# Redesigning a minibinder against a TerB family protein

The target is a TerB family tellurite resistance protein from Portibacter.

Target sequence: MNWNQEEFIAYLLIYASYADGEFSLEERQMILNKVNNDSFHKIMAEYAMDDDDAVKMEKIKAYEGIYYPTSVQKQELMHFVKQLFYSDNVFSDDEQDLWERLREII

Starting binder: MPETEEERKERVRKELEELAEKIKKILKEKGIELTEEDEKRLKRVSRFAVDFNYDEAKEIFLSALAEQLKKRVPNVSVLIETMKEVL

This is the structural model for those sequences.
């Protein structure tokens, strides 16, 4: 797969959205503010076809290194993830666990 | 009487199963066979696609199909758009 930056952001945010096993309307809308419908459906399909969390994390790590190589860019990326987690004003334990995991690889 | 989330998901699951059977028939008529691995991946996609209404679930499913076929079928985008006319 060869993602552009928009597609990578969609994948990361979809991955983060499933942190607590649910994909809310608020999270869906935030992603659609950054990517168009066709890209969203394509990347959702790819996310669903990736069976192993290790595969998903390796893809995130690889593309993060391509598009957000600097410390400042990595901070911007983590800011997007944080905005997504706070979209319903609740930061769950599952989201906090995922946040810590993402900080280790981003 | 509003549909429960579980009833909604089951309805979408059944609609996707029917879609998959129609797609398999169309592809067979065009000489294209889905592998066992293709069908496994599409079933996995369906499990996630039930989180959406059928129109969106269908687009997600067709995007997965396109990805499975893109290295084996020339002009896969045209094939998918043509199939949408009868699905």
């Amino acid at each position: 797969m060869n993602w552009n930056q928009e597609e990578f952001i969609a994948y990361l945010l979809i991955y983060a959205s499933y942190a607590d096993g649910e994909f809310s309307l608020e999270e869906r809308q935030m992603i659609l503010n950054k990517v168009n419908n066709d890209s969203f459906h394509k990347i959702m399909a790819e996310y669903a076809m990736d069976d192993d969390d290790a595969v998903k994390m390796e893809k995130i790590k690889a593309y993060e290194g391509i598009y957000y190589p600097t410390s400042v860019q990595k901070q911007e990326l983590m800011h997007f993830v944080k905005q997504l987690f706070y979209s319903d004003n609740v930061f769950s334990d599952d989201e906090q666990d995922l946040w810590e995991r993402l900080r280790e690889i981003i | 009487m509003p549909e429960t989330e579980e009833e909604r998901k089951e309805r979408v699951r059944k609609e996707l199963e029917e879609l998959a059977e129609k797609i398999k028939k169309i592809l067979k008529e065009k000489g294209i066979e889905l592998t066992e691995e293709d069908e496994k991946r599409l079933k996995r996609v369906s499990r996630f696609a039930v989180d959406f209404n059928y129109d969106e679930a269908k687009e997600i499913f067709l995007s997965a199909l396109a990805e499975q076929l893109k290295k084996r079928v020339p002009n896969v985008s045209v094939l998918i758009e043509t199939m949408k006319e009868v699905l």

All structures and binding changes here are computed predictions, and none is confirmed by measurement.

Step 1. R41K changes an arginine in the binder's second helix that only grazes target Met49. Predicted binding improves. Lys41 packs against Met49, perhaps because its slimmer tip fits there more easily. Elsewhere, binder Lys9 gains a salt bridge to target Glu22, and binder Arg44 a hydrogen bond to the backbone of target Asp50. R41K enters the working design.

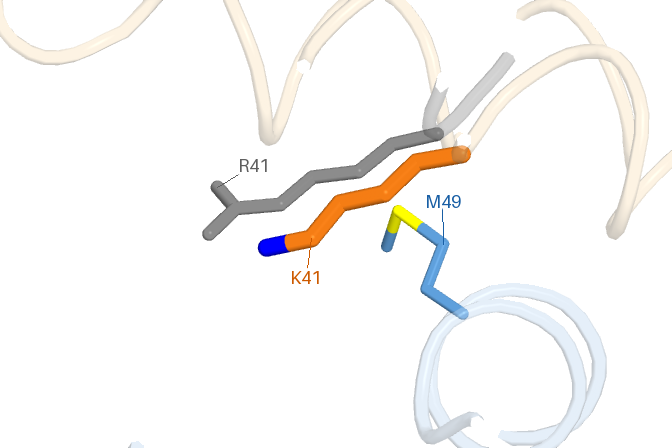
R41K beside target Met49, with the old side chain in gray, the new one in orange and target residues in blue. Dashes in these pictures mark polar contacts in a single prediction; the discussion ignores those that don't recur across predictions.

Step 2. D51G+E59Q+Q68G edits binder Asp51, which hydrogen-bonds to target Tyr18, along with Glu59 and Gln68 in the third helix, which rest on target His41 and Met49 respectively. Predicted affinity is lower than the working design's. Gln59 still meets His41, but neither glycine holds a steady contact. The missing side chains and glycine's tendency to loosen helices are plausible causes, though these edits cannot be separated.

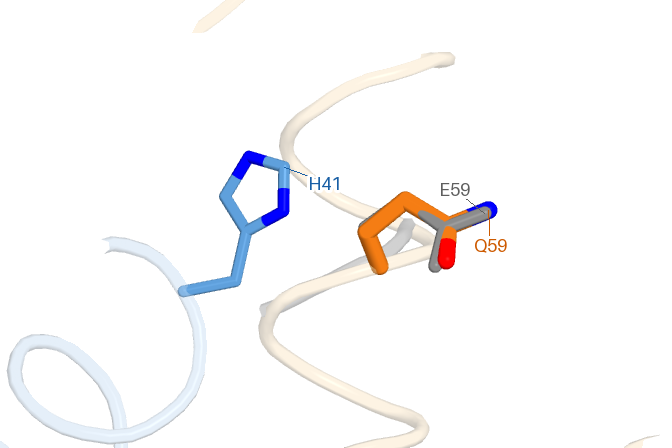
E59Q beside target His41.

Step 3. A64S adds a hydroxyl to a third-helix alanine that sits against target Met49. The variant is predicted to engage the target less strongly. Ser64 keeps that contact, so the contacts alone do not explain the drop. A polar group may be poorly suited to lying against methionine.

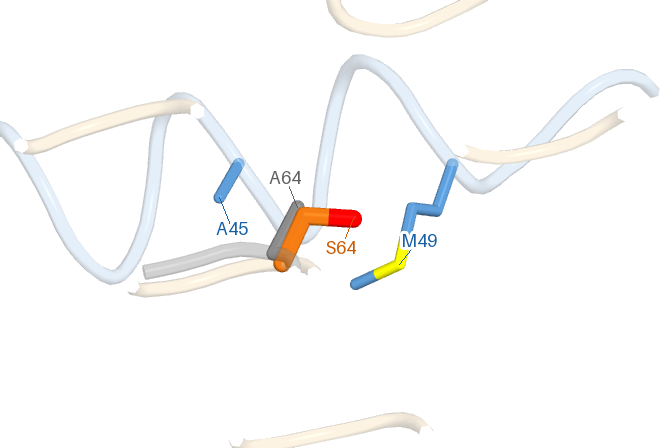
A64S with target Ala45 and Met49.

Step 4. K41F puts an aromatic ring in place of the lysine that packs on target Met49. Once it is made, the predicted interaction is severely undermined, and no reliable bound arrangement emerges. Phenylalanine often pairs well with methionine, but this spot may need a chain that can bend.

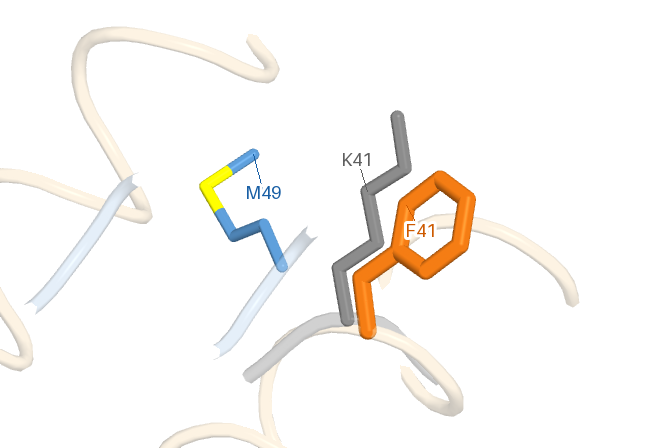
K41F next to target Met49.

Step 5. D51E lengthens the second-helix aspartate that hydrogen-bonds to target Tyr18, keeping its charge. The prediction is a loss of affinity. Glu51 finds no steady partner, and the salt bridge from binder Lys9 to target Glu22 also disappears. The extra carbon probably carries the carboxylate out of position, suggesting that charge alone is not enough.

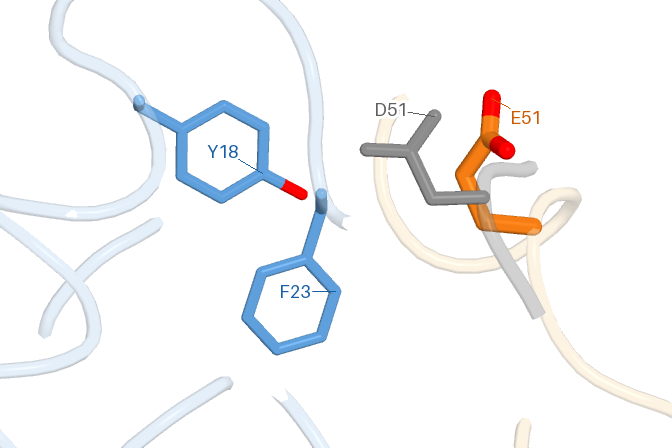
D51E with target Tyr18 and Phe23.

Step 6. F52W enlarges the ring on the binder loop between the second and third helices, where Phe52 touches target Phe23, Arg28, Phe40 and Met44. Predicted binding remains comparable. Trp52 keeps all of these but Met44, while binder Glu56 trades a salt bridge with target Arg28 for a hydrogen bond to target His41. Gains and losses seem to cancel, and the working design keeps Phe52.

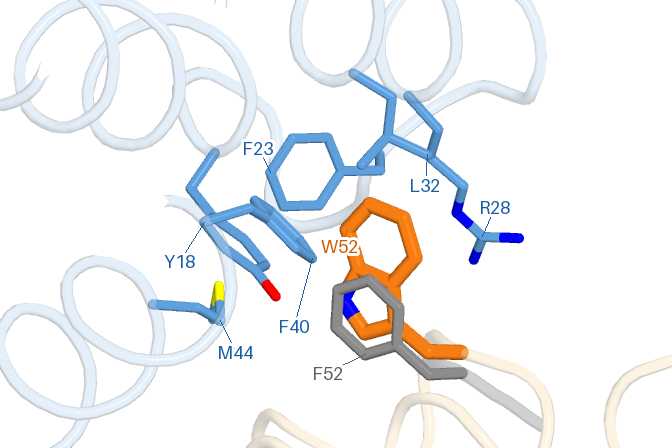
F52W among target Tyr18, Phe23, Arg28, Phe40 and Met44.

Step 7. S63D+A64M+Q68K works along the binder's third helix, where Ser63 skims target His41, Lys42 and Ala45, and both Ala64 and Gln68 lean on target Met49. Expected affinity is far lower, with no dependable model of the complex. Methionine could crowd the space alanine occupied, or aspartate could bring a charge too near the interface, but no edit can be singled out.

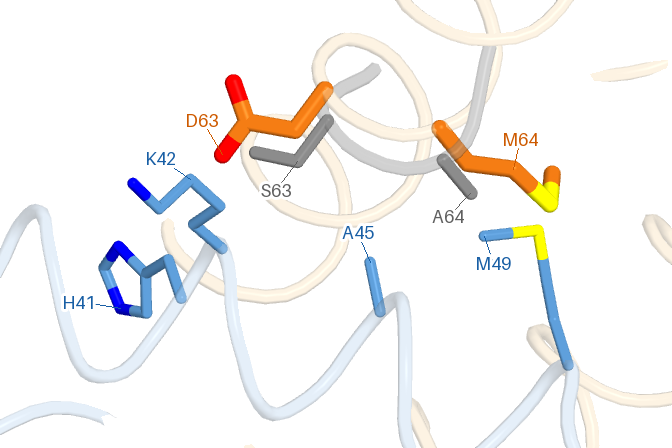
A64M and S63D facing target His41, Lys42, Ala45 and Met49.

Step 8. V45M swaps a compact second-helix valine, nestled against target Ala48 and Met49, for a longer hydrophobic chain. The variant is predicted to engage the target much less strongly, and it has no convincing placement. An alanine on the target lets the binder's helix come close, which likely leaves little room for a longer residue.

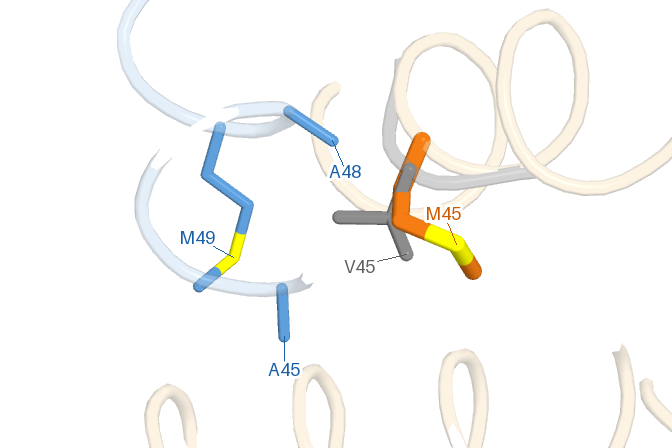
V45M opposite target Ala45, Ala48 and Met49.

Step 9. S63Y places a large aromatic residue where the binder's serine only brushes target His41, Lys42 and Ala45. The modelled interaction is strengthened. Tyr63 lies against Lys42 and Ala45, and binder Arg44 gives up its bond to the backbone of target Asp50 for a salt bridge with target Asp51. The ring probably covers surface that serine could hardly reach, including the hydrocarbon stem of the lysine. S63Y is carried forward.

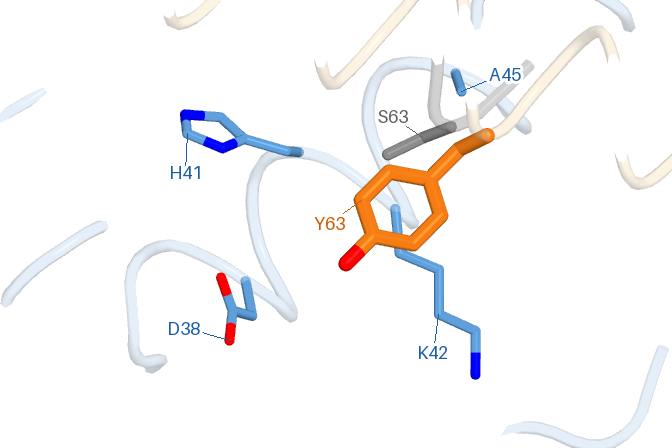
S63Y with target Asp38, His41, Lys42 and Ala45.

Step 10. V45F+F52D+E59Q changes binder Val45, now resting on target Ala48; binder Phe52, on target Phe23, Phe40 and Met44; and binder Glu59, at the fringe of target His41. The result is a large predicted affinity loss, without a trustworthy bound structure. A carboxylate in a hydrophobic patch and a bulky ring in valine's place could each be costly, and their effects are entangled here.

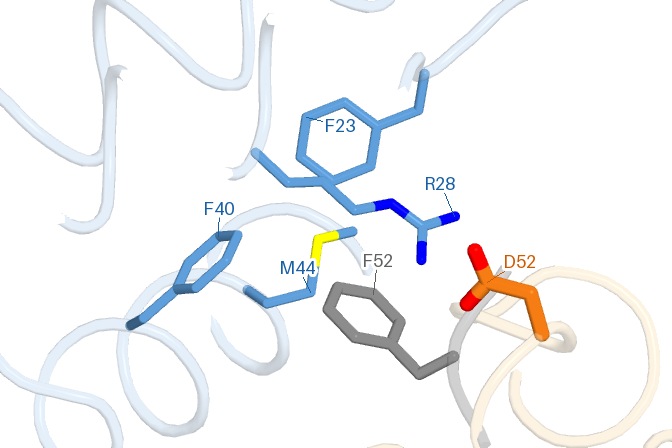
F52D, with the variant laid onto the earlier design's pose, near target Phe23, Arg28, Phe40 and Met44.

Step 11. V45W installs the largest side chain where the binder's valine meets target Ala48. Predicted binding deteriorates sharply, and the binder cannot be placed with confidence. As with methionine, the likely problem is that the added bulk holds the two helices apart.

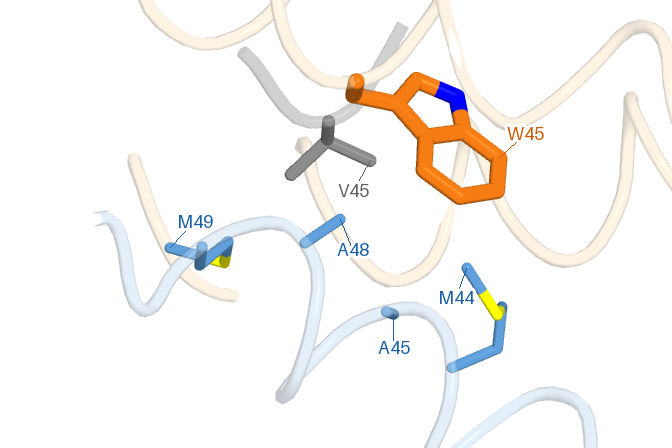
V45W facing target Met44, Ala45, Ala48 and Met49.

Step 12. D51Q+E59D+Q68E alters binder Asp51, which hydrogen-bonds to target Tyr18 and, through its backbone, to target Arg28. It also changes Glu59 and Gln68, in faint contact with target His41 and Met49 respectively. Computed affinity is far lower. Asp59 packs on His41 and Glu68 stays marginal, while Gln51 makes neither hydrogen bond and merely skirts target Tyr18, Glu22 and Phe23. That echoes D51E, although the other edits may share the cost.

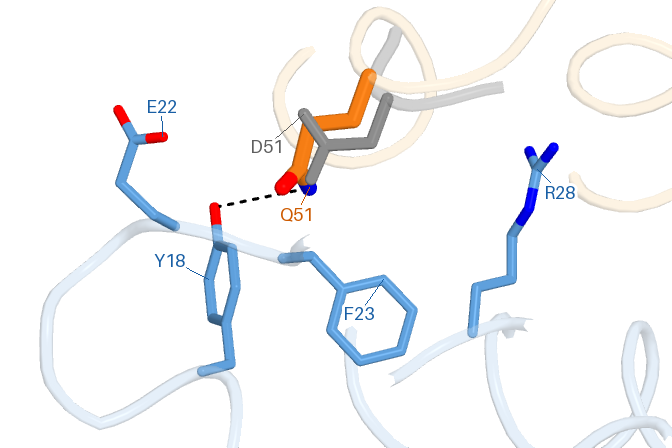
D51Q near target Tyr18, Glu22, Phe23 and Arg28.

Step 13. A64G removes the binder methyl group that touches target Met49. The variant is expected to engage the target about as strongly as the working design. Gly64 makes only glancing contact with target Ala45 and Met49, but binder Gln68 now packs on Met49, which may compensate. Losing the methyl appears easier than adding a hydroxyl to it. Ala64 stays in the working design.

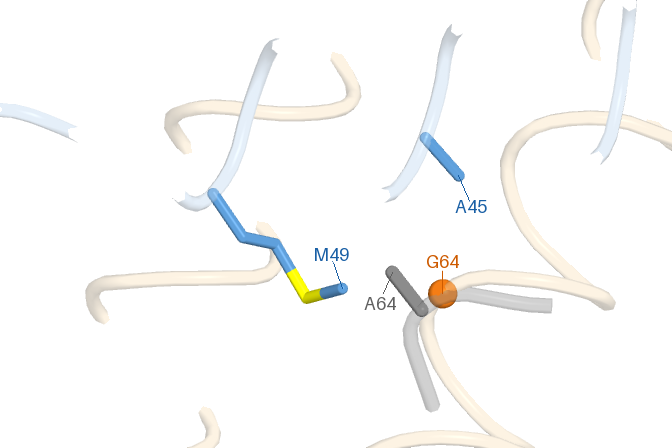
A64G with target Ala45 and Met49.

Step 14. F48T+F52Y+E67Q edits second-helix Phe48, which spans target Tyr18, Met44, Tyr47 and Ala48; loop residue Phe52, on target Phe23, Phe40 and Met44; and third-helix Glu67, on target Met49. The predicted interaction is badly undermined, leaving no credible bound arrangement. Threonine may be too short to cover the patch under Phe48, but it is not tested alone.

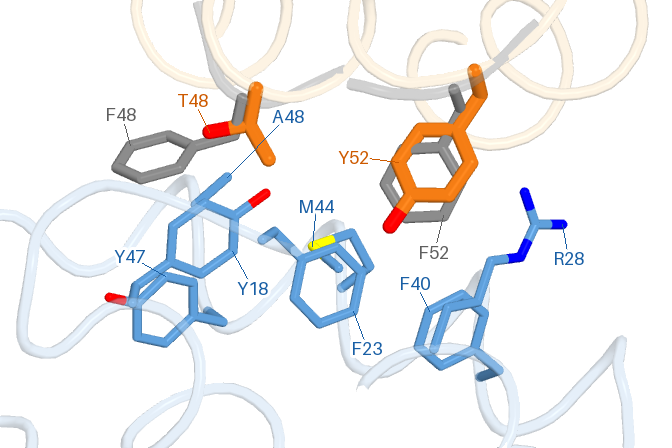
F52Y and F48T with target Tyr18, Phe23, Arg28, Phe40, Met44, Tyr47 and Ala48.

Step 15. V45F, this time by itself, replaces the binder valine that lies against target Ala48. The prediction is a steep affinity loss, again with no reliable complex. This edit alone could therefore account for step 10. Methionine, tryptophan and phenylalanine all fare alike here, which points to a size limit.

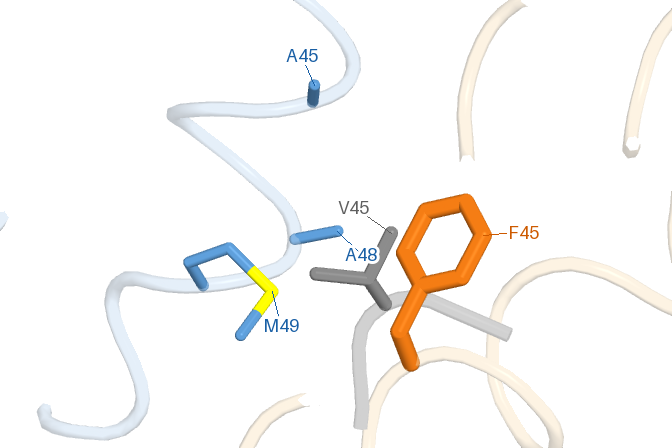
V45F opposite target Ala45, Ala48 and Met49.

Step 16. F48K+A64G+Q68R replaces binder Phe48, which covers target Tyr18, Met44, Tyr47 and Ala48, together with Ala64 and Gln68, which now touch target Met49 firmly and faintly, respectively. Predicted binding improves. Lys48 keeps all of the ring's partners except Tyr47, probably using its long hydrocarbon stem. Gly64 makes little contact, Arg68 packs on Met49, and binder Lys41 gains both packing and a hydrogen bond to that residue's backbone. Added positive charge may also suit the nearby target Asp50 and Asp51. A64G was neutral alone, which hints at the other two edits without crediting either. All three join the working design.

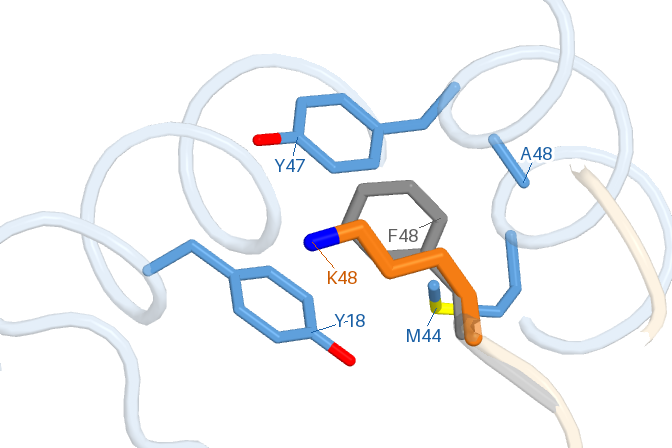
F48K with target Tyr18, Met44, Tyr47 and Ala48.

Step 17. F52Y, on its own, adds a hydroxyl to the binder ring that sits among target Phe23, Arg28, Phe40 and Met44. Modelled affinity is lower. Tyr52 loses Phe23, and binder Lys48 slips off target Met44. The hydroxyl may be hard to accommodate in this largely hydrophobic patch, nudging the ring aside.

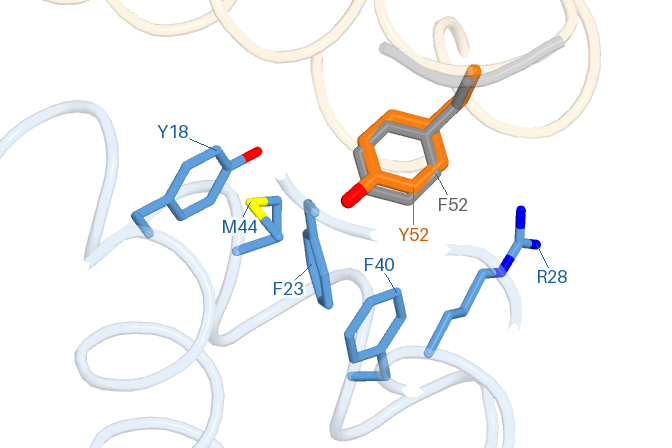
F52Y among target Tyr18, Phe23, Arg28, Phe40 and Met44.

Step 18. F52H offers a smaller, more polar ring to the same four target residues. The variant is predicted to engage the target less strongly. His52 retains only Phe23 and Phe40, and binder Lys48 again loses target Met44. Since tryptophan was tolerated in an earlier design, the site seems to prefer a broad, mostly nonpolar ring.

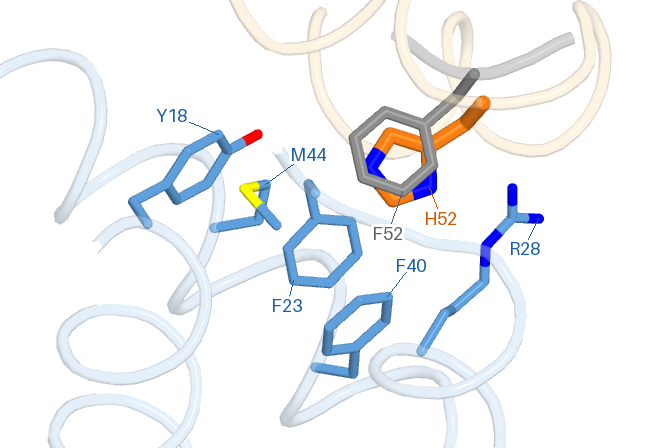
F52H with target Tyr18, Phe23, Arg28, Phe40 and Met44.

The best design overall comes from step 16 and carries R41K+F48K+S63Y+A64G+Q68R. It is predicted to bind far better than the starting binder, with a confidently modelled interface.

Final binder: MPETEEERKERVRKELEELAEKIKKILKEKGIELTEEDEKKLKRVSRKAVDFNYDEAKEIFLYGLAERLKKRVPNVSVLIETMKEVL

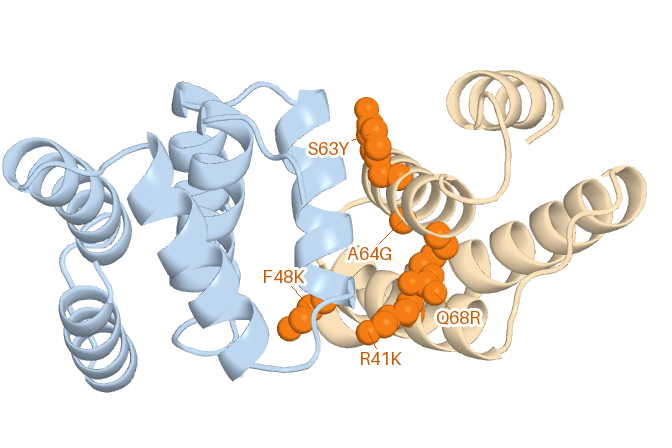
The whole final complex, with the target in pale blue, the binder in pale orange and the side chains that differ from the start as orange spheres.

The predictions favor a binder that lays two helices along the target's helical stretch from Phe40 to Met49 and anchors the loop between them with a nonpolar ring. Phenylalanine at binder position 52 serves best or equal best against target Phe23, Arg28, Phe40 and Met44. Beside it, a short aspartate at binder position 51 holds the hydrogen bond to target Tyr18. A long side chain at position 48, lysine in the best design, covers target Tyr18, Met44 and Ala48.

Around target Ala48 and Met49, the favored arrangement is small residues up close, with valine at binder position 45 and alanine or glycine at 64, and flexible chains reaching in, with lysine at 41 and arginine at 68. Binder position 63 has room for tyrosine, which ends up against target His41 and Lys42. Binder Arg44 bonds to the target backbone, Glu56 pairs with target Arg28, and Ile60 packs on target His41, Met44 and Ala45, though none of the three is tested by an edit.

On the binder, the predictions argue against bulk at 45, phenylalanine at 41, serine at 64, tyrosine or histidine at 52, and giving up the aspartate at 51.